# Reading an antibody interface on Cas2

The target is the CRISPR-associated endonuclease Cas2 from Frankiaceae: MIVLVCYDIVSDHRREDVATLLSGYGPRVQLSVFECEVRSTDELRKLKAELRDRIDTLTDQIRIYPTTETTFSERHVIGARTVEERSDYWIVR

The starting binder is an antibody Fv: VH: DVQLQESGPSLVKPSQTLSLTCSVTGDSITRNLWSWIRKFPGNRLEYMGYVSFDGSTKYNPSLKSRISITRDTSKNQYYLDLNSVTTEDTATYYCANFAGQYWGQGTLVTVSA VL: DIVLTQSPATLSVTPGNSVSLSCRASQSVSTNLHWYQQKSHESPRLLIKFASTLESGIPSRFSGSGSGTDFTLSINSVETEDFGMYFCQQISPSGNTFGGGTKLEIK

In silico complex, binder last:
């Protein structure tokens, strides 16, 4: 299944850690948004645990939206610019 | 079950474009990330790049000026084009999904005059 | 680029003995390290994903450990079908790379 992972992380170091982890699951589609391929509920559970260990739960937030095959295939993308085209505008905080 | 099959020429002349097709069965190419990987003589593997869910691509920087990965969702196929080849591009070329679960059998492409 | 250094380059083992293969990354890859086996004239076979998770259908004598820069593939009681090449692969924002491989051969 594909899960949408969105985050708002205060620390630059923690944010980079989360981005590094998520890059192993799928593409970065926006600055703080990944489309992750997760092949089982056990993989999702492990990903959640890995994410929890990398954030400060008092200041940071991660949202995970599982999709079905149907809901993902029906997604709409508005705008032509991709994250690869945005890499020159990366902002490290 | 998901199956991948490479097809294309086994011999390409220097300076030409190497063009390969990966045919995917058992899954839709829009639901996964699809890669090209090559193995040189001497057992060195090189990741070439992938095409993602929306058709966007990420390429190995060493190949970025020469590589293009595209897809045709109606045929359930994705493609590798490698421009301006030299004998150093002689390798076995694999298509695979990003997670590395499914690989094609590989196709040897020789670049020779 | 993140360089993966596999050691040893060649490992000779008598079947029944246990071995460990090393993969070291030039910078942290978190847990995004995968292990493949490749036998002669075959495609790579995924063994271990995300450093330590066994792929479905892979024998339990295979295991992986590590995080960050130092990773190990262990094979408990090597069987004759285990001989061949072993590669590690990393996935990070800076790219996808493979190690140079370890050849596991009969002693």
């Amino acid at each position: 299944m594909i899960v949408l992972v969105c985050y708002d992380i205060v620390s630059d170091h923690r944010r980079e850690d989360v981005a590094t982890l998520l890059s192993g699951y799928g593409p970065r589609v926006q600055l703080s948004v990944f489309e992750c391929e997760v092949r089982s509920t056990d993989e999702l559970r492990k990903l959640k645990a890995e994410l929890r260990d990398r954030i400060d739960t008092l200041t940071d937030q991660i949202r995970i939206y599982p999709t079905t095959e149907t809901t993902f295939s029906e997604r709409h993308v508005i705008g032509a610019r991709t994250v690869e085209e945005r890499s020159d505008y990366w902002i490290v905080r | 079950d998901v199956q991948l099959q490479e097809s294309g020429p086994s011999l390409v002349k220097p300076s030409q474009t190497l063009s390969l097709t990966c045919s995917v069965t058992g899954d839709s190419i829009t639901r996964n990330l699809w890669s090209w990987i090559r193995k040189f003589p001497g057992n060195r593997l090189e990741y070439m790049g992938y095409v993602s869910f929306d058709g966007s691509t990420k390429y190995n920087p060493s190949l970025k000026s020469r590589i293009s990965i595209t897809r045709d969702t109606s045929k359930n196929q994705y493609y590798l084009d490698l421009n301006s080849v030299t004998t150093e591009d002689t390798a076995t070329y694999y298509c695979a999904n990003f997670a590395g679960q499914y690989w094609g059998q590989g196709t040897l492409v020789t670049v020779s005059a | 680029d993140i360089v993966l250094t596999q050691s040893p380059a060649t490992l000779s083992v008598t079947p029944g003995n246990s071995v460990s293969l090393s993969c070291r990354a030039s910078q942290s890859v978190s847990t995004n390290l995968h292990w493949y086996q490749q036998k002669s004239h075959e495609s790579p076979r995924l063994l271990i994903k995300f450093a330590s998770t066994l792929e479905s259908g892979i024998p339990s004598r295979f295991s992986g450990s590590g995080s960050g820069t130092d990773f190990t593939l262990s094979i408990n009681s090597v069987e004759t079908e285990d001989f061949g090449m072993y590669f590690c692969q990393q996935i990070s924002p800076s790219g996808n790379t493979f190690g140079g491989g370890t050849k596991l051969e009969i002693k």

The site spans helical target residues such as Thr20, Gly24 and Glu50, loop residues Pro27, Arg39 and Arg75, and strand residues Ile2, Glu35 and Glu37. Antibody residues are marked VH or VL and numbered sequentially along each chain. All structures and outcomes here are computed, not measured. Each round is compared with the baseline, the best design so far.

## The loops around Pro27 and Gly24

What does VH Phe53→Leu + VH Thr57→Pro do in CDR-H2? Predicted binding is greatly reduced. In the baseline, Phe53 lies against the target's Ile2, Pro27, Glu35 and Phe72, with a backbone hydrogen bond to Arg75, while Thr57 only grazes Glu84. The variant cannot be placed reliably. Leucine offers less surface and proline restricts the backbone, so either could be responsible.

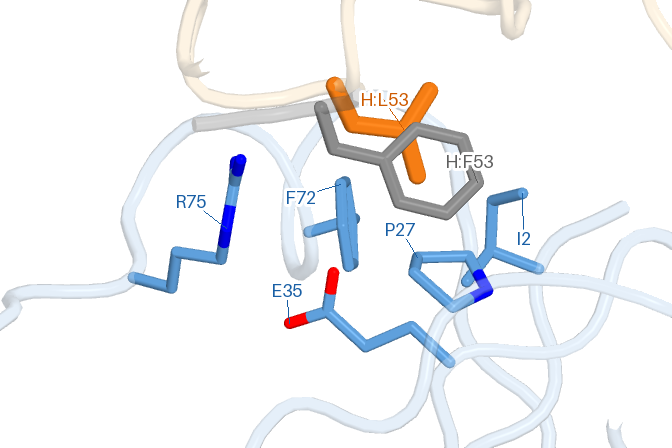
VH Phe53→Leu near target Ile2, Pro27, Glu35, Phe72 and Arg75, with the old side chain gray, the new one orange and the target blue. Each close-up shows one of several predicted models, with close polar atoms joined by dashes; some don't hold up in repeat predictions, and the text doesn't count them.

How does VH Tyr50→Asp + VL Asn32→Ser fare? It brings a large predicted loss, with no dependable binding pose. Tyr50 brushes the target's Pro27, and Asn32, in CDR-L1, hydrogen-bonds to the backbone of Thr20 and Leu21. Serine may be too short to reach, though the new charge could also matter.

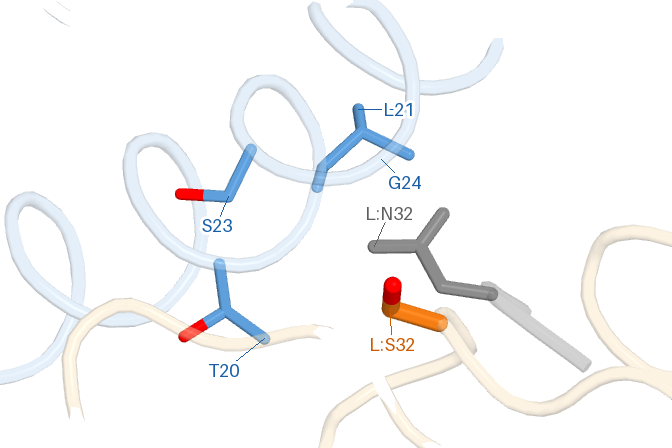
VL Asn32→Ser beside target Thr20, Leu21, Ser23 and Gly24.

What about VH Gln101→Trp + VL Phe50→Ile, in CDR-H3 and CDR-L2? Predicted affinity is lower. Tryptophan spreads over the target's Glu37, Val38 and Arg39 but lacks glutamine's hydrogen bond to Arg39. Isoleucine keeps Tyr25 and loses Gly24, as does VL Asn32, while VL Thr31 gains a hydrogen bond to Arg54. A flat ring may cover the exposed helix backbone at glycine better than a branched chain.

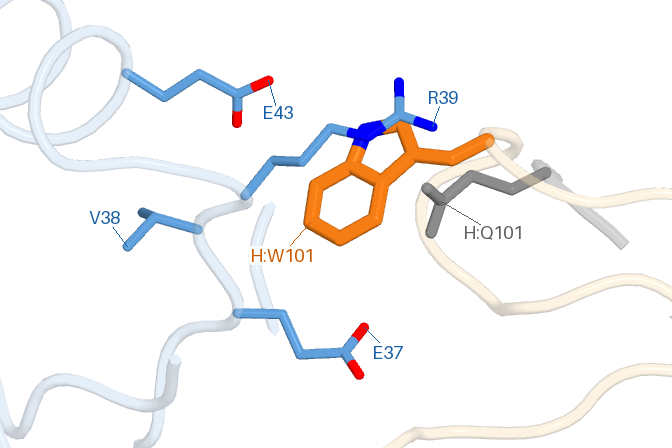
VH Gln101→Trp with target Glu37, Val38, Arg39 and Glu43.

Does VL Asn32→Tyr + VL Lys49→Glu help? The modelled interface deteriorates sharply, leaving the pose uncertain. Tyrosine is probably too bulky to reproduce asparagine's hydrogen bonds. Framework Lys49 sits near the target's like-charged Arg39 but forms a salt bridge with Glu43, so reversing its charge may simply exchange one repulsion for another.

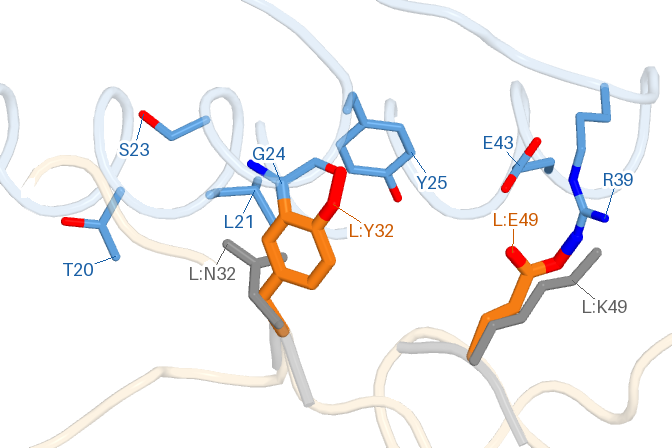
VL Asn32→Tyr + VL Lys49→Glu among target Thr20, Leu21, Gly24, Arg39 and Elu43's surroundings.

## CDR-H1 and its target neighbours

What happens with VH Leu33→Asp alone? Predicted binding is severely reduced, and no trustworthy pose emerges. Leucine rests on the target's Pro27, whose nonpolar ring offers a carboxylate nothing in return for shedding water. This single swap suggests that the position needs a hydrophobic side chain.

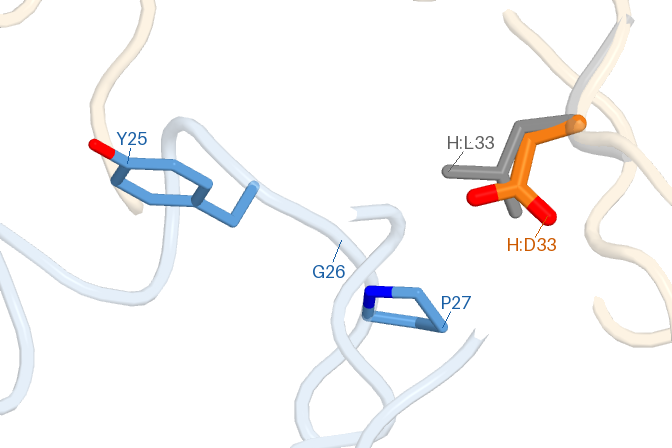
VH Leu33→Asp, laid onto the baseline pose, near target Tyr25, Gly26 and Pro27.

And VH Arg31→Asp + VH Leu33→Tyr? Predicted affinity is far lower, without a credible placement. Arg31 lies against the target's Glu69, which aspartate would be expected to repel, and tyrosine may crowd Pro27. The two effects cannot be separated.

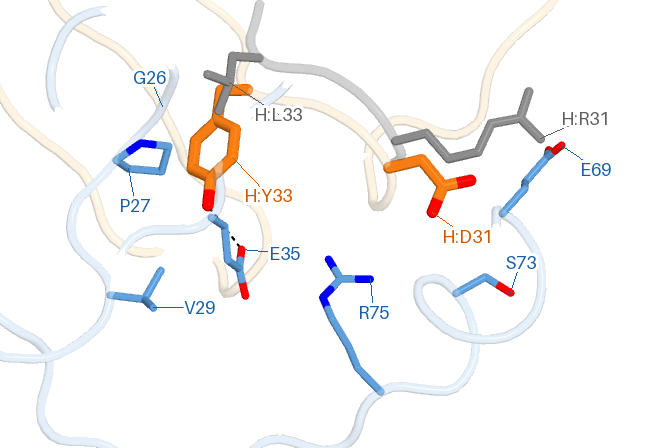
VH Arg31→Asp + VH Leu33→Tyr with target Gly26, Pro27, Glu35 and Glu69.

Does VH Asn32→Ile make a difference? Predicted binding is essentially unchanged. Isoleucine settles against the target's Glu37, which asparagine only skims, while VL Asn32 loses contact with Gly24. Nonpolar contact with this acidic residue seems to add little, and the starting design remains the baseline.

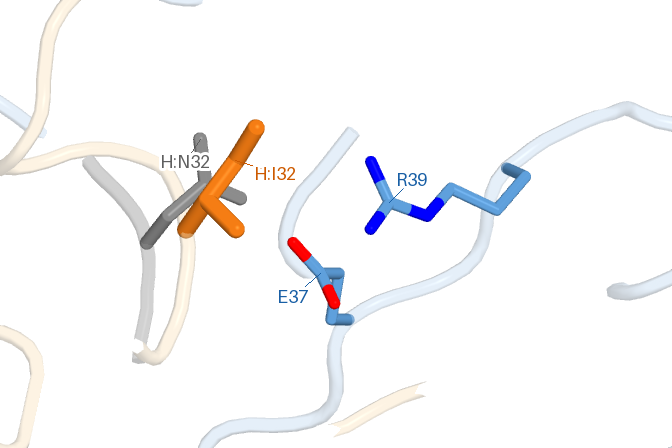
VH Asn32→Ile near target Glu37 and Arg39.

## The Thr20 helix and Arg39

What follows from VL Ser30→Asp + VL Pro93→Tyr? The result is a large predicted loss and an unresolved pose. Ser30 hydrogen-bonds to the target's Arg54, and Pro93, in CDR-L3, sits on Thr20 and Ser23. Aspartate could pair with Arg54 but might be repelled by nearby Asp17, while tyrosine replaces a compact, rigid residue with a bulky one.

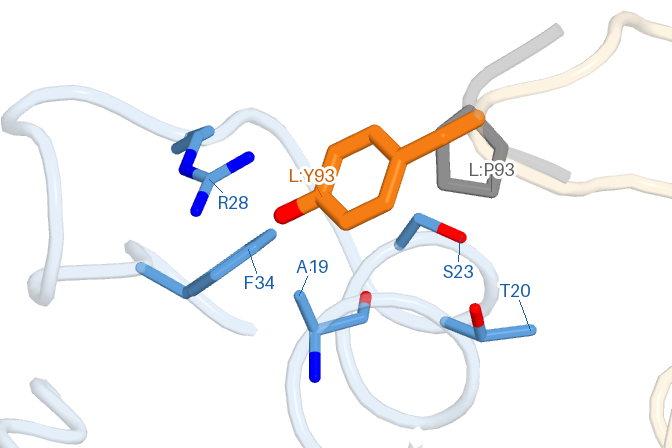
VL Pro93→Tyr, laid onto the baseline pose, near target Ala19, Thr20, Ser23, Arg28 and Phe34.

Where does VH Ser56→Gln + VL Ser30→Leu lead? Predicted binding is improved, and both swaps enter the baseline. Leu30 trades the hydrogen bond for contact with the target's Asp17, Thr20, Leu21 and Arg54. VL Thr31 also closes against Glu50, although VL Asn32 leaves Gly24. Neither residue at VH 56, in CDR-H2, makes a steady contact here. Nonpolar coverage by leucine is therefore the likelier cause, though it is not tested alone.

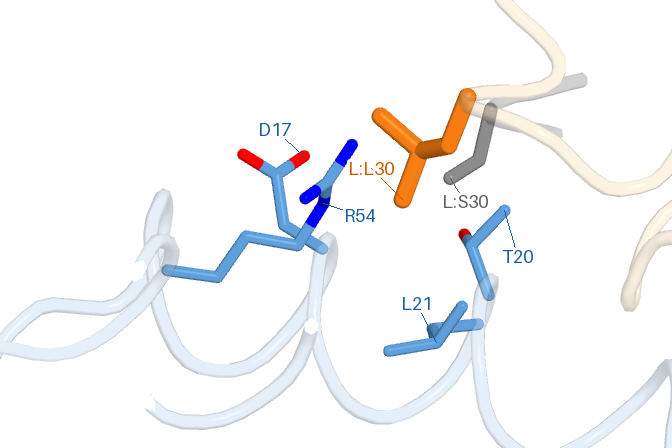
VL Ser30→Leu with target Asp17, Thr20, Leu21 and Arg54.

What does the shortening swap VH Gln101→Asn do? Predicted affinity is higher, and Asn101 joins the baseline. It still touches the target's Arg39 but loses the hydrogen bond, while VL Lys49 stops pressing against that arginine, though their charges remain close. The contacts do not clearly explain the gain, but they show that this hydrogen bond is dispensable in the model.

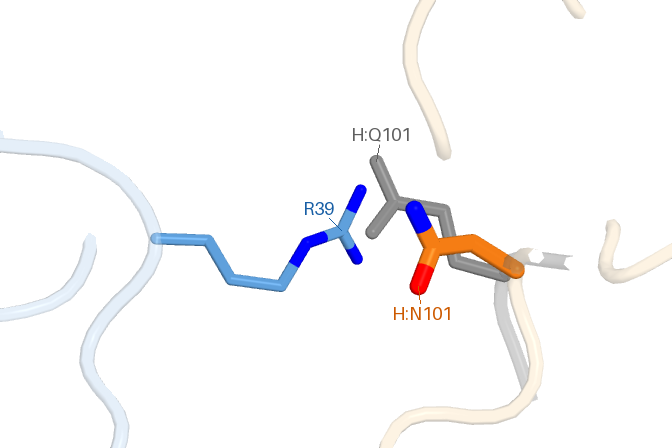
VH Gln101→Asn beside target Arg39.

## Across the VH and VL surfaces

How does the baseline take VH Leu33→Trp + VL Thr31→Gly? The modelled interface deteriorates greatly. Tryptophan reaches beyond the target's Pro27 to Ile2, Gly26, Glu35, Cys36 and Glu37, and its neighbours rearrange. VH Ser52 and Phe53 lose Pro27, and VH Lys58 loses Glu84. VH Tyr50 gains Pro27, while VH Thr30 and Phe53 add contacts with Arg75. Meanwhile, glycine gives up VL Thr31's hydrogen bond and packing with Glu50. The extra contacts may reflect crowding more than fit.

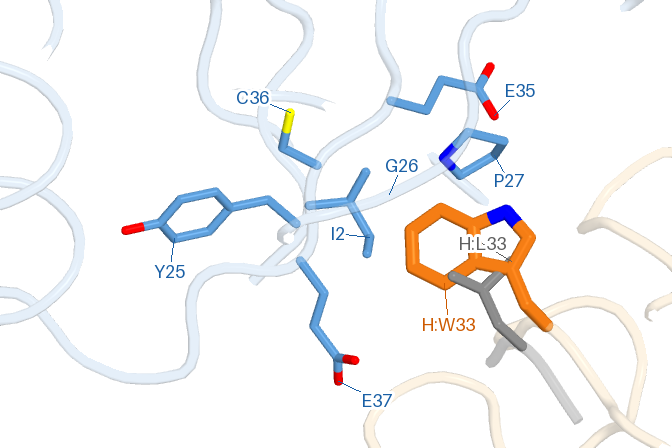
VH Leu33→Trp among target Ile2, Gly26, Pro27, Glu35, Cys36 and Glu37.

What comes of VL Ser92→His + VL Asn96→Thr in CDR-L3? The pair gives a predicted gain and is carried into the baseline. Ser92 grazes the target's Ser23, and histidine lightly meets Thr20 as well. Position 96 has no steady target contact before or after. Such faint changes do not explain the result, although an effect on loop shape is possible.

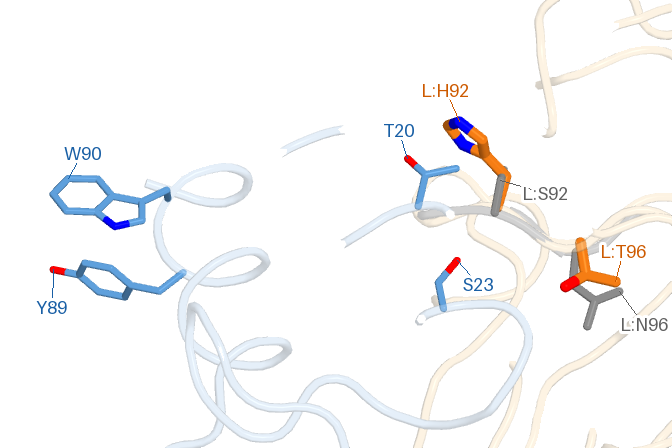
VL Ser92→His + VL Asn96→Thr with target Thr20, Ser23, Tyr89 and Trp90.

What if two acids are neutralized, through VH Asp54→Leu + VL Glu55→Gln? Predicted binding is reduced. Leu54 touches the target's Arg75 and Val77 and removes a negative charge near Glu35, but forfeits the salt bridge to Arg75. In CDR-L2, Gln55 loses the salt bridge to Arg39, from which VH Asn101 and VL Lys49 also withdraw. The ion pairs together appear to be worth more than the new packing and relieved repulsion.

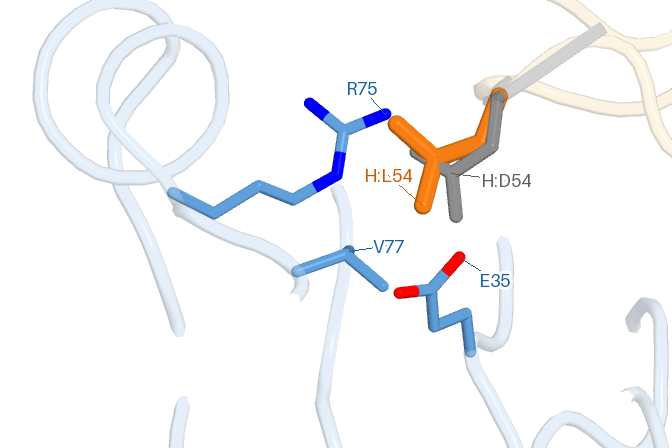
VH Asp54→Leu near target Glu35, Arg75 and Val77.

How does VH Phe53→Leu fare with a different partner, as VH Phe53→Leu + VL Ser52→Leu? Predicted affinity is lower. Leu53 keeps the target's Ile2 and Phe72 but loses Pro27, Glu35 and the backbone hydrogen bond to Arg75. VL 52, in CDR-L2, has no stable target contact in either form. That points toward the missing ring, in keeping with the first round.

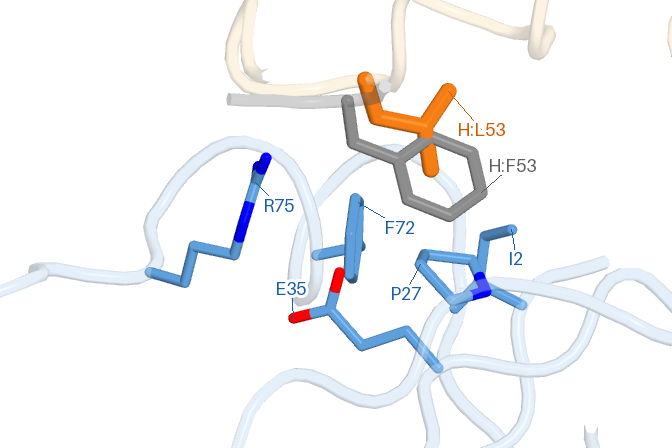
VH Phe53→Leu with target Ile2, Pro27, Glu35, Phe72 and Arg75.

What is the effect of VH Ser52→His + VH Ala99→Val? Predicted binding is greatly reduced. Histidine touches the target's Pro27 just as serine does, and valine, in CDR-H3, presses on Glu37 and Arg39 where alanine only brushes them. The contacts give no clear reason, though either larger side chain might strain a tight fit.

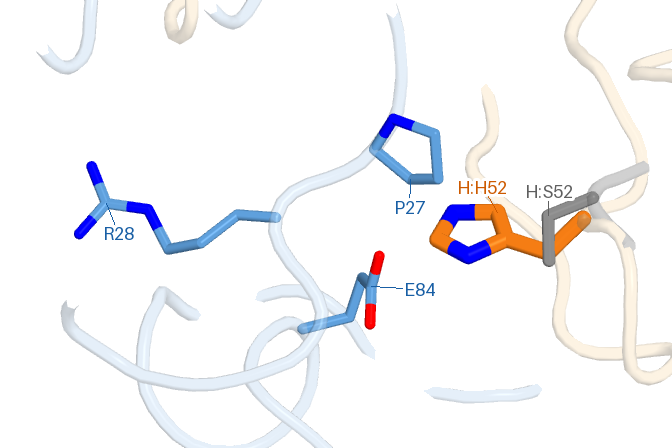
VH Ser52→His near target Pro27, Arg28 and Glu84.

## What this surface asks of a binder

The best design carries VH Ser56→Gln + VH Gln101→Asn + VL Ser30→Leu + VL Ser92→His + VL Asn96→Thr. Its predicted binding is greatly improved over the start, and its interface is modelled confidently, with VH Gln56 now touching the target's Thr82.

Its sequence is: VH: DVQLQESGPSLVKPSQTLSLTCSVTGDSITRNLWSWIRKFPGNRLEYMGYVSFDGQTKYNPSLKSRISITRDTSKNQYYLDLNSVTTEDTATYYCANFAGNYWGQGTLVTVSA VL: DIVLTQSPATLSVTPGNSVSLSCRASQSVLTNLHWYQQKSHESPRLLIKFASTLESGIPSRFSGSGSGTDFTLSINSVETEDFGMYFCQQIHPSGTTFGGGTKLEIK

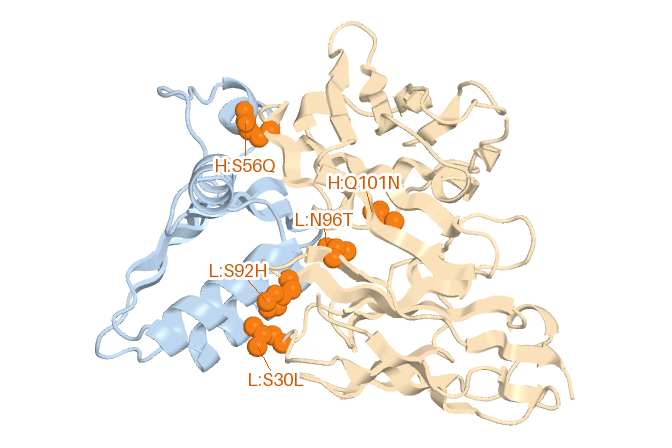
The whole final complex, with the target pale blue, the binder pale orange and the side chains that differ from the start as orange spheres.

Around the target's Pro27, the predictions favor a medium-sized hydrophobic residue at VH 33, an aromatic ring at VH 53 and probably a small residue at VH 52. Along the Thr20 helix, they favor leucine at VL 30, asparagine at VL 32 to bond with the backbone, and compact proline at VL 93. Gly24 and Tyr25 are covered by the rings of VL Phe50 and VH Phe98.

Around these patches, the favored designs keep polar partners: VH Asp54 for the target's Arg75, VL Glu55 for Arg39, VL Lys49 for Glu43 and VL Thr31 for Glu50. The short amide of VH Asn101 suits the space beside Arg39.

The predictions disfavor an acid at VH 33 most directly. With less certainty, because the swaps come in pairs, they also disfavor removing salt bridges or forcing large rings in beside Pro27.